The target was the anaphase-promoting complex subunit cdc20-like protein of Lytechinus variegatus.

Target sequence: MFDGHCMPVVSCRYNKARDLLATGDLQGDLMIWDMRQPKIPANSFKEAHKGRISGMSWCPWQPDLLATGNTRHQPTLKFWNLLTGLKSRERRVSHEVTSVQWLESEQELISSHKSTPEAIVFWNYPSLERCGTLTNDDDETNSTGLVSVKKSYQMIATSEESDSIYVWDLEQTRESMTSHRGQPSTVLSRRRSLIQLGLMR

Starting binder sequence: GKEPKIQLTQVADDIVVAIHRDTRILYVLKYDEKTNEWKVTKSYKLPEKFNVNSPDNYVKLLYKDRLYVYARLN

Predicted complex (target, then binder):
């Protein structure tokens, strides 16, 4: 299925609205597959990123728009308009991007990052201006890589030493951020839920 | 350095996959709109031969309501 990639595929995301599959590899190549004719890629973007394509999210209100982000070298947020087959926008960032997720209710993009206290960053789209951050005050969440936002702005995270998944309600965070960046992580020290995974007795 | 014990991947707007590397159990978490909570709905034991030491060794895909895991072997 991924014959166009020369390196291991490390990310993929299905777009049900278009029956398209996006695949990103360890080297930074991005491929788009029409699942009706999946033998060859419908689009091929060699060196789409300079490093491991770690984040992918199809825009829920613009189904031909894909956001991507990378770890390792020259971390960048990139946006691809698949109607034209061209990259439409990009923003170089200072820390590796571990995930990206569109936030439909605010029409923003959320990115998560590693090796930084500003673990979660909110971006206006299409301007790509930062409009908020969540700081990670808890060492247990330094390894976050996921944000889900379907019905309530929730962040899902994990830690290196925990058998648990932590969930925060980002809507409370958004409302409190009007004048105070980074405050919600402190205000939300009570996690919305804790999901225990791992060894069972 | 260290890779976390639990690797998370969002595979759909309301579905997150979590893999615990030590137990080799894959969990499917689904967002429940009625309770505003994420709940584990399914779990699977991964084959012993799958290399789950790094997230670079496997990829997860939800396609037409089926979860696929492609992994390098040990």
């Amino acid at each position: 299925m991924f014959d166009g990639h020369c390196m291991p595929v490390v990310s993929c995301r299905y777009n049900k609205a278009r029956d398209l599959l996006a695949t990103g590899d360890l080297q930074g190549d991005l491929m788009i597959w029409d699942m009706r004719q999946p033998k060859i890629p419908a689009n091929s973007f060699k060196e789409a990123h300079k490093g491991r394509i770690s984040g992918m999210s199809w825009c829920p209100w613009q189904p031909d728009l894909l956001a991507t982000g990378n770890t390792r070298h020259q971390p960048t947020l990139k946006f691809w308009n698949l109607l034209t087959g061209l990259k439409s926008r990009e923003r170089r960032v200072s820390h590796e991007v571990t995930s990206v997720q569109w936030l439909e209710s605010e029409q923003e993009l959320i990115s998560s990052h590693k090796s930084t206290p500003e673990a979660i960053v909110f971006w206006n789209y299409p301007s790509l201006e930062r409009c908020g951050t969540l700081t990670n005050d808890d060492d247990e969440t330094n390894s976050t890589g996921l944000v889900s936002v379907k019905k309530s702005y929730q962040m899902i995270a994990t830690s290196e030493e925990s058998d648990s998944i932590y969930v925060w309600d980002l809507e409370q965070t958004r409302e409190s951020m009007t004048s105070h960046r980074g405050q919600p992580s402190t205000v939300l020290s009570r996690r919305r839920s804790l999901i225990q995974l791992g060894l069972m007795r | 350095g260290k890779e976390p014990k639990i690797q998370l991947t969002q595979v759909a707007d309301d579905i997150v996959v979590a893999i615990h590397r030590d137990t080799r159990i894959l969990y499917v978490l689904k967002y429940d709109e009625k309770t505003n909570e994420w709940k584990v709905t399914k779990s699977y034991k991964l084959p012993e031969k799958f290399n789950v030491n790094s997230p670079d060794n496997y990829v997860k895909l939800l396609y037409k309501d089926r979860l696929y895991v492609y992994a390098r072997l040990n």

All structures and effects on binding described here were computed, not measured.

## Variant 1

Changing binder Lys2 to Gln and Leu29 to Met was predicted to preserve affinity. In the opening loop, Gln2 formed a backbone hydrogen bond with target Glu160. On the third strand, Met29 kept leucine's contact with target Ile165 but lost Ile195. The gain and loss may have offset each other, and the starting design remained the baseline.

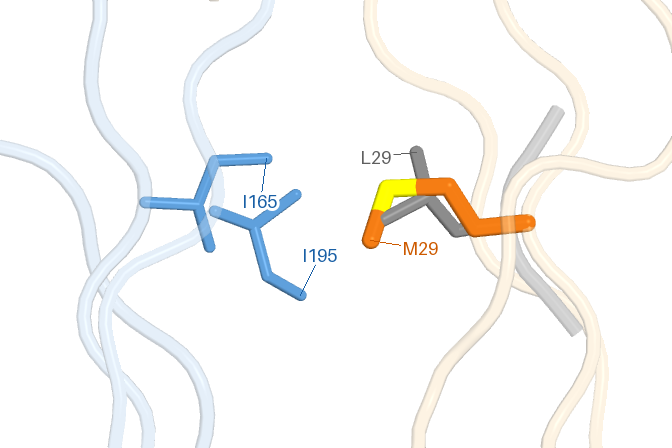
Leu29 to Met beside target Ile165 and Ile195, with the old side chain gray, the new one orange and target residues blue. These views use one predicted model apiece and draw its polar contacts as dashes; the discussion ignores those that don't recur across predictions.

## Variant 2

Ile6 to Trp, Ala18 to Val and Val40 to Gln were together predicted to be beneficial. On the first strand, Trp6 kept most of isoleucine's contacts and added hydrogen bonds to target Glu160 and Asp163. Val18 rested against target Ile165, which alanine had only grazed, while Gln40 reached target Leu197 and bonded to the Gly198 backbone. Larger side chains probably filled the interface better, although their contributions could not be separated. This became the baseline.

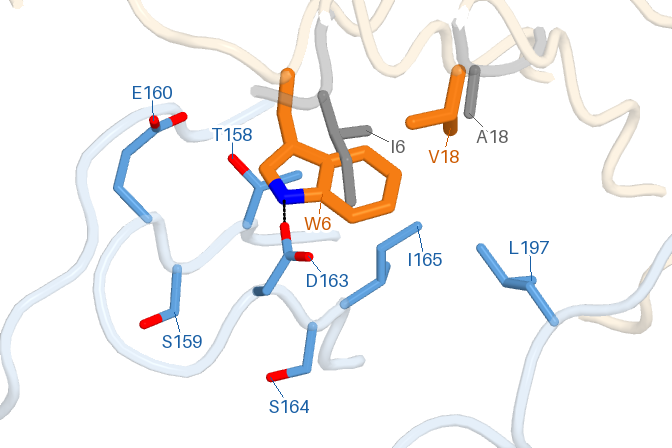
Ile6 to Trp and Ala18 to Val near target Thr158, Glu160, Asp163, Ile165 and Leu197.

## Variant 3

Carrying Trp6 to Thr and Trp38 to Tyr, the binder was predicted to bind less well than the baseline. Thr6 lost the indole's contacts around target Thr158 and Asp163, making only a backbone hydrogen bond to Thr144. On the fourth strand, Tyr38 lost target Val167 and the bond to Gln154, and the binder shifted. Either smaller side chain could have been responsible, and both tryptophans were retained.

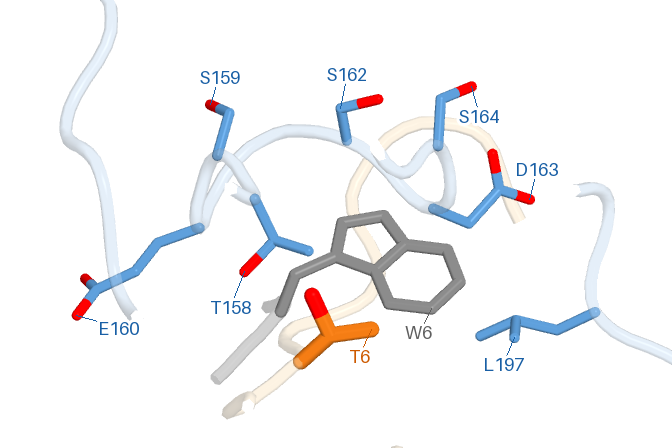
Trp6 to Thr near target Thr158, Glu160, Asp163 and Leu197.

## Variant 4

Gln10 to Ala with Asp56 to Ser gave an impaired binder in the prediction. Ala10 still touched target Val147 and made a backbone hydrogen bond with Arg13. The clearer loss lay in a loop, where neutral Ser56 could not replace aspartate's salt bridges to target Arg52 and Arg72. That missing charge was a plausible cause, and the pair was discarded.

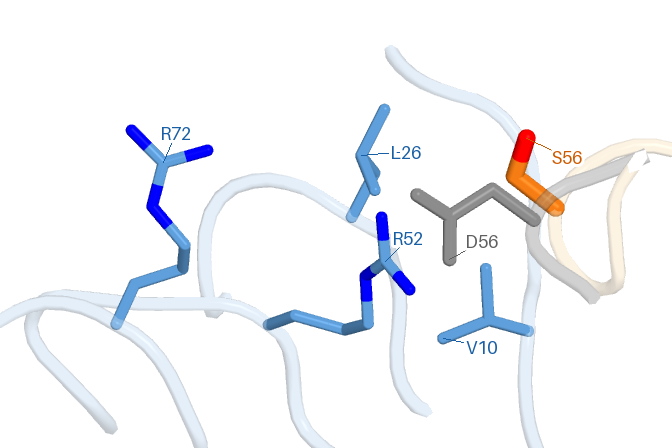
Asp56 to Ser with target Val10, Leu26, Arg52 and Arg72.

## Variant 5

With Gln10 to Arg and Lys64 to Met, predicted affinity was far lower. Arg10 kept target Val147 and bonded to the Ser148 backbone, while Met64 lost a marginal contact with target Tyr14. However, the binder shifted, separating its Asp56 from target Arg52 and its Val59 from target Ser11. Accommodating the long arginine may have disturbed these distant contacts. The baseline stood.

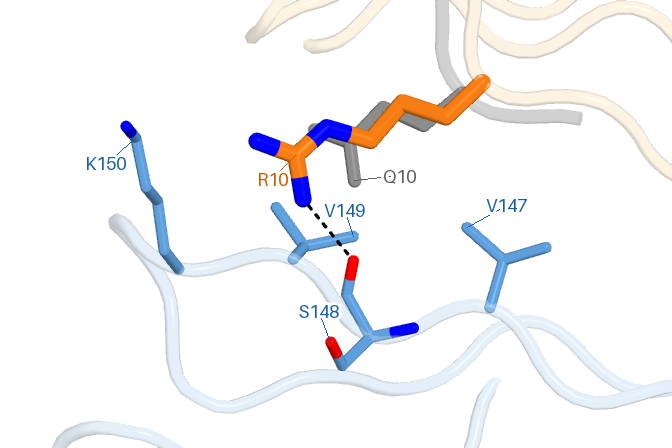
Gln10 to Arg near target Val147, Ser148, Val149 and Lys150, with the old binder laid onto the new pose.

## Variant 6

Changing Ser43 to Lys and Pro47 to Ser was predicted to reduce affinity. From the fourth strand, Ser43 had hydrogen-bonded to the backbone of target Gly198 and Met200, whereas lysine made no lasting contact. Position 47 was not engaged either way. A short hydroxyl side chain probably suited that backbone better, although losing proline could also have loosened its loop. Neither change was kept.

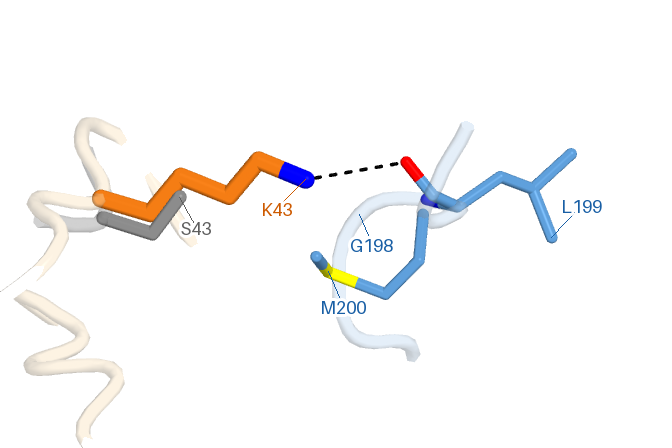
Ser43 to Lys beside target Gly198, Leu199 and Met200.

## Variant 7

Lys5 to Gln, Glu37 to Tyr and Leu61 to Gln were together predicted to be severely detrimental. The complex could not be modelled reliably, so the new contacts were unknown. Previously, Lys5 had engaged target Glu160, Glu37 had been free of the target, and Leu61 had lain against target Cys12 and Leu21. Placing a polar amide on that hydrophobic patch was one possible explanation. The variant was dropped.

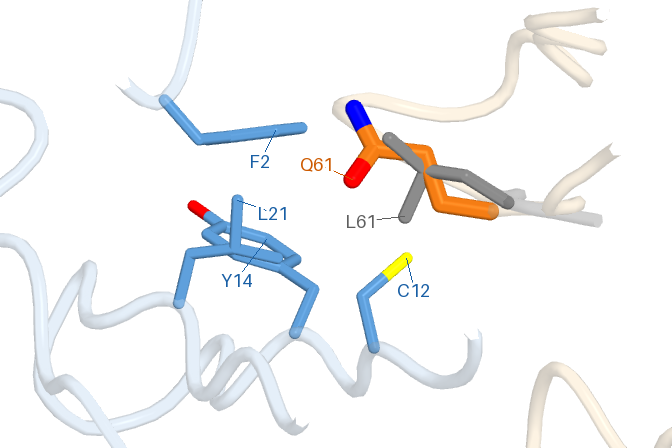
Leu61 to Gln with target Phe2, Cys12, Tyr14 and Leu21.

## Variant 8

Carrying Tyr31 to Phe, Trp38 to Tyr and Asp56 to Glu, the binder was expected to bind less well. Phe31 kept target Val149 and added Ser152, but Tyr38 lost Val147, Val167 and the Gln154 bond. Glu56 retained its charge yet lost the salt bridges to target Arg52 and Arg72, suggesting that side-chain length also mattered there. The baseline was unchanged.

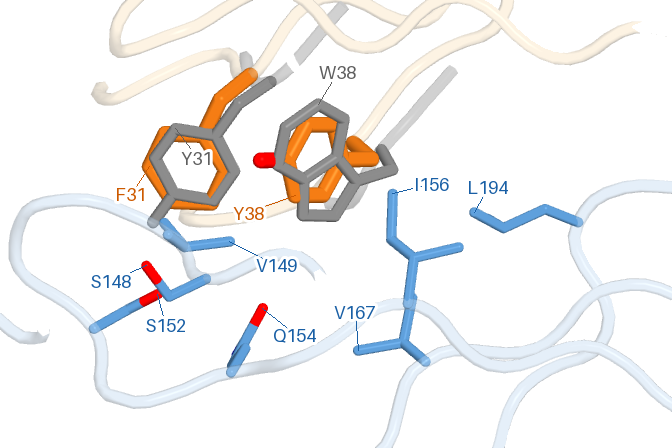
Trp38 to Tyr and Tyr31 to Phe near target Val149, Ser152, Gln154, Ile156 and Val167.

## Variant 9

His20 to Arg, Lys39 to Ser and Lys60 to Ile gave an improved binder in the prediction. On the second strand, Arg20 replaced histidine's hydrogen bond to target Asp163 with a salt bridge, although binder Trp6 lost its own bond to that residue. Position 39 stayed clear of the target, and position 60 still only brushed target Cys12. The charge pair was the likeliest explanation, but was not tested alone. All three changes entered the baseline.

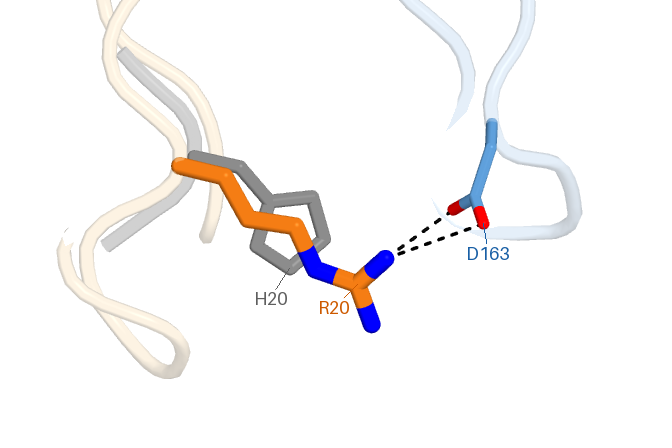
His20 to Arg beside target Asp163.

## Variant 10

With Gln7 to Leu and Lys42 to Asp, predicted affinity was higher. Leu7 only skimmed target Ser143. On the fourth strand, Asp42 met target Arg191 and Ser193, where lysine had made no stable contact, so a negative charge probably suited this arginine-rich loop. Elsewhere, binder Gln10 bonded to the target's Leu146 backbone, and binder Asp13 formed a salt bridge with target Arg13. This became the baseline.

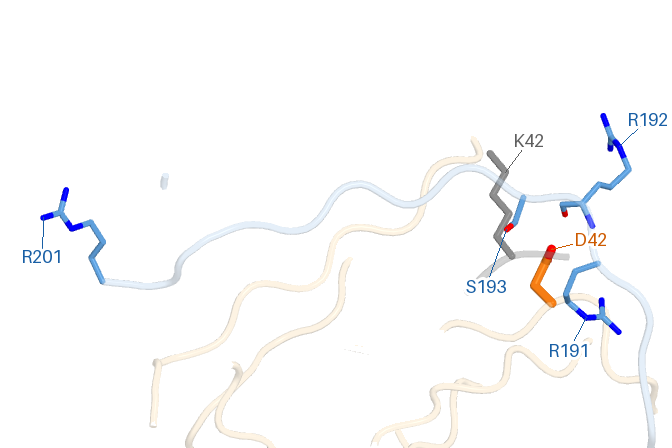
Lys42 to Asp near target Arg191, Arg192, Ser193 and Arg201.

## Variant 11

Changing Leu7, Tyr44 and Tyr58 each to Phe was predicted to reduce affinity. None of the phenylalanines held a contact. Leu7 and Tyr58 had been peripheral, but Tyr44 had lain against target Ser193 and Ile195, so its hydroxyl may have helped seat the ring. The recently gained bonds of binder Gln10 and Asp13 also disappeared. The changes were discarded.

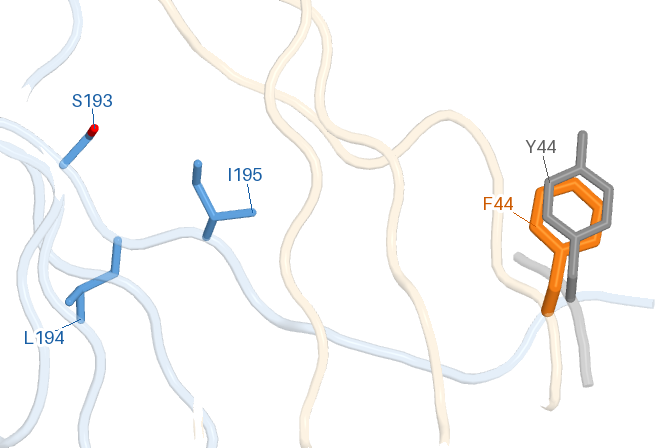
Tyr44 to Phe beside target Ser193, Leu194 and Ile195.

## Variant 12

Trp38 to Phe with Leu73 to Ile was predicted to be inconsequential. Phe38 gave up the hydrogen bond to target Gln154 but kept Val147, Ile156 and Val167 and added Ile195. Near the binder's end, Ile73 lost target Leu199. Hydrophobic coverage at position 38 thus seemed more important than the hydrogen bond, consistent with tyrosine's reduced coverage earlier. The baseline was retained.

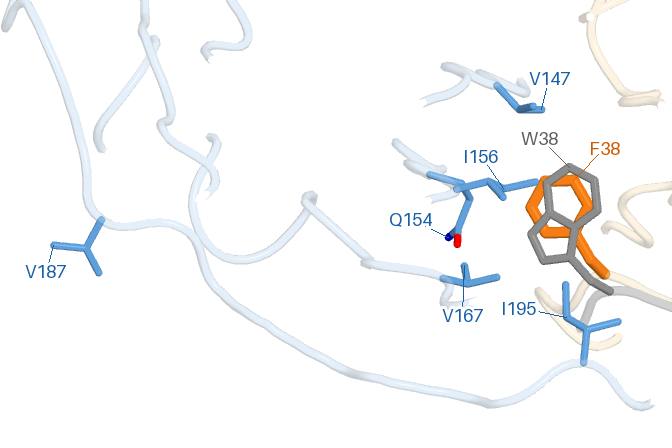
Trp38 to Phe among target Val147, Gln154, Ile156, Val167 and Ile195.

## Variant 13

Carrying Ser39 to Leu, Val59 to Ile and Tyr63 to Trp, the binder was predicted to bind less well. Leu39 made no lasting contact. On the fifth strand, Ile59 added target Phe2 and Val10, and Trp63 added hydrogen bonds to target Tyr14 and Asp19. Yet the binder shifted, breaking its Gln10 hydrogen bonds and Asp13 salt bridge. The added bulk may have cost more elsewhere than it gained locally, and nothing was carried forward.

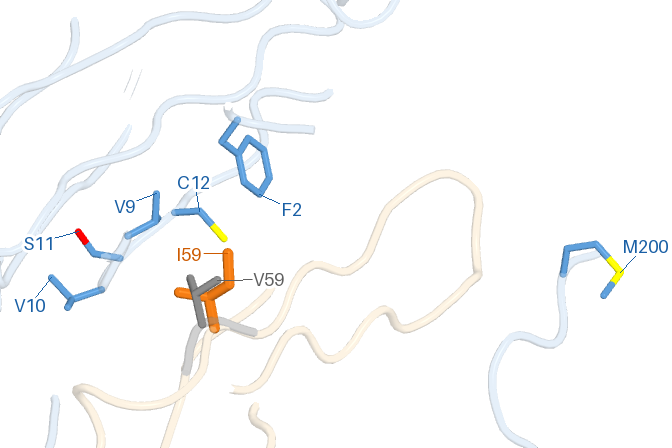
Val59 to Ile near target Phe2, Val9, Val10, Ser11 and Cys12.

## Variant 14

Asp13 to Leu, Asn57 to Met and Tyr68 to Asn gave an impaired binder in the prediction. In its loop, nonpolar Leu13 could replace neither the salt bridge to target Arg13 nor the hydrogen bond to Gln101. Asn68, on the sixth strand, lost target Gln196, while position 57 had little contact to lose. Either substantial loss could have explained the result, and the baseline stood.

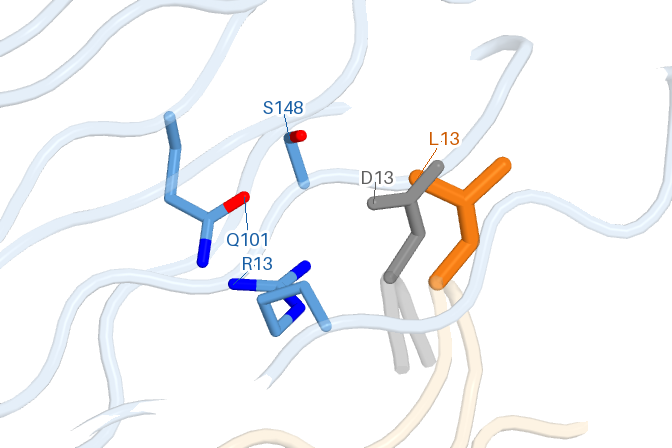
Asp13 to Leu with target Arg13, Gln101 and Ser148.

## Variant 15

With Lys5, Tyr68 and Tyr70 each changed to Ile, predicted affinity was lower. Ile5 still touched target Glu160 but lost its backbone hydrogen bond. Ile68 lost target Gln196, and Ile70 exchanged target Gly198 and Met200 for Phe2. The flat rings probably covered this extended segment better, although the Gln10 bond to target Leu146 and the Asp13 salt bridge also vanished. The changes were rejected.

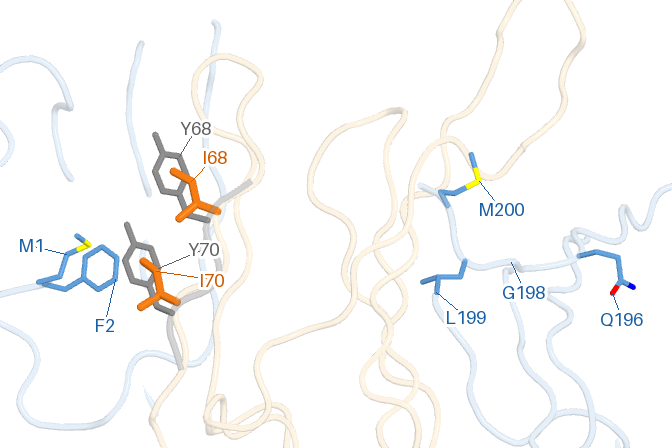
Tyr70 to Ile and Tyr68 to Ile near target Phe2, Gln196, Gly198 and Met200.

## The resulting design

Variant 10 was the best overall and was predicted to bind far better than the starting design. It carried Trp6, Leu7, Val18, Arg20, Ser39, Gln40, Asp42 and Ile60.

Final sequence: GKEPKWLLTQVADDIVVVIRRDTRILYVLKYDEKTNEWSQTDSYKLPEKFNVNSPDNYVILLYKDRLYVYARLN

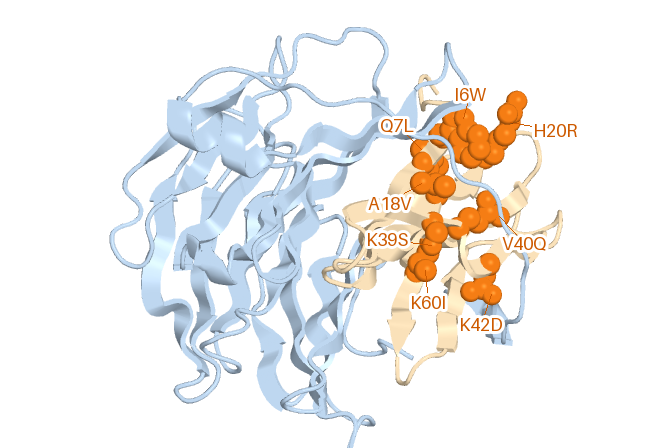
The final complex, with the target pale blue, the binder pale orange and side chains that differ from the start as orange spheres.

The predictions favored hydrophobic coverage of the target's strands. Binder Trp6 and Leu8 lay against target Thr158, and Trp or Phe at position 38 covered target Val147, Ile156 and Val167. Binder Val59, Leu61 and Tyr63 covered the patch around target Cys12, Tyr14 and Leu21. Binder residues 67, 69 and 71 paired through their backbones with target Gln196, Gly198 and Met200, with tyrosines preferred at 68 and 70.

They also favored well-placed polar groups: binder Arg20 against target Asp163, Asp13 against Arg13, Asp56 against Arg52 and Arg72, and Asp42 near Arg191. Binder Gln10, Ser43 and Tyr44 appeared worth keeping.

Because changes came in groups, each preference remained an inference. The predictions argued against a small residue at position 6, tyrosine at 38, a polar residue at 61, replacing Asp13 or Asp56, and extra bulk that gained local contacts while displacing the binder.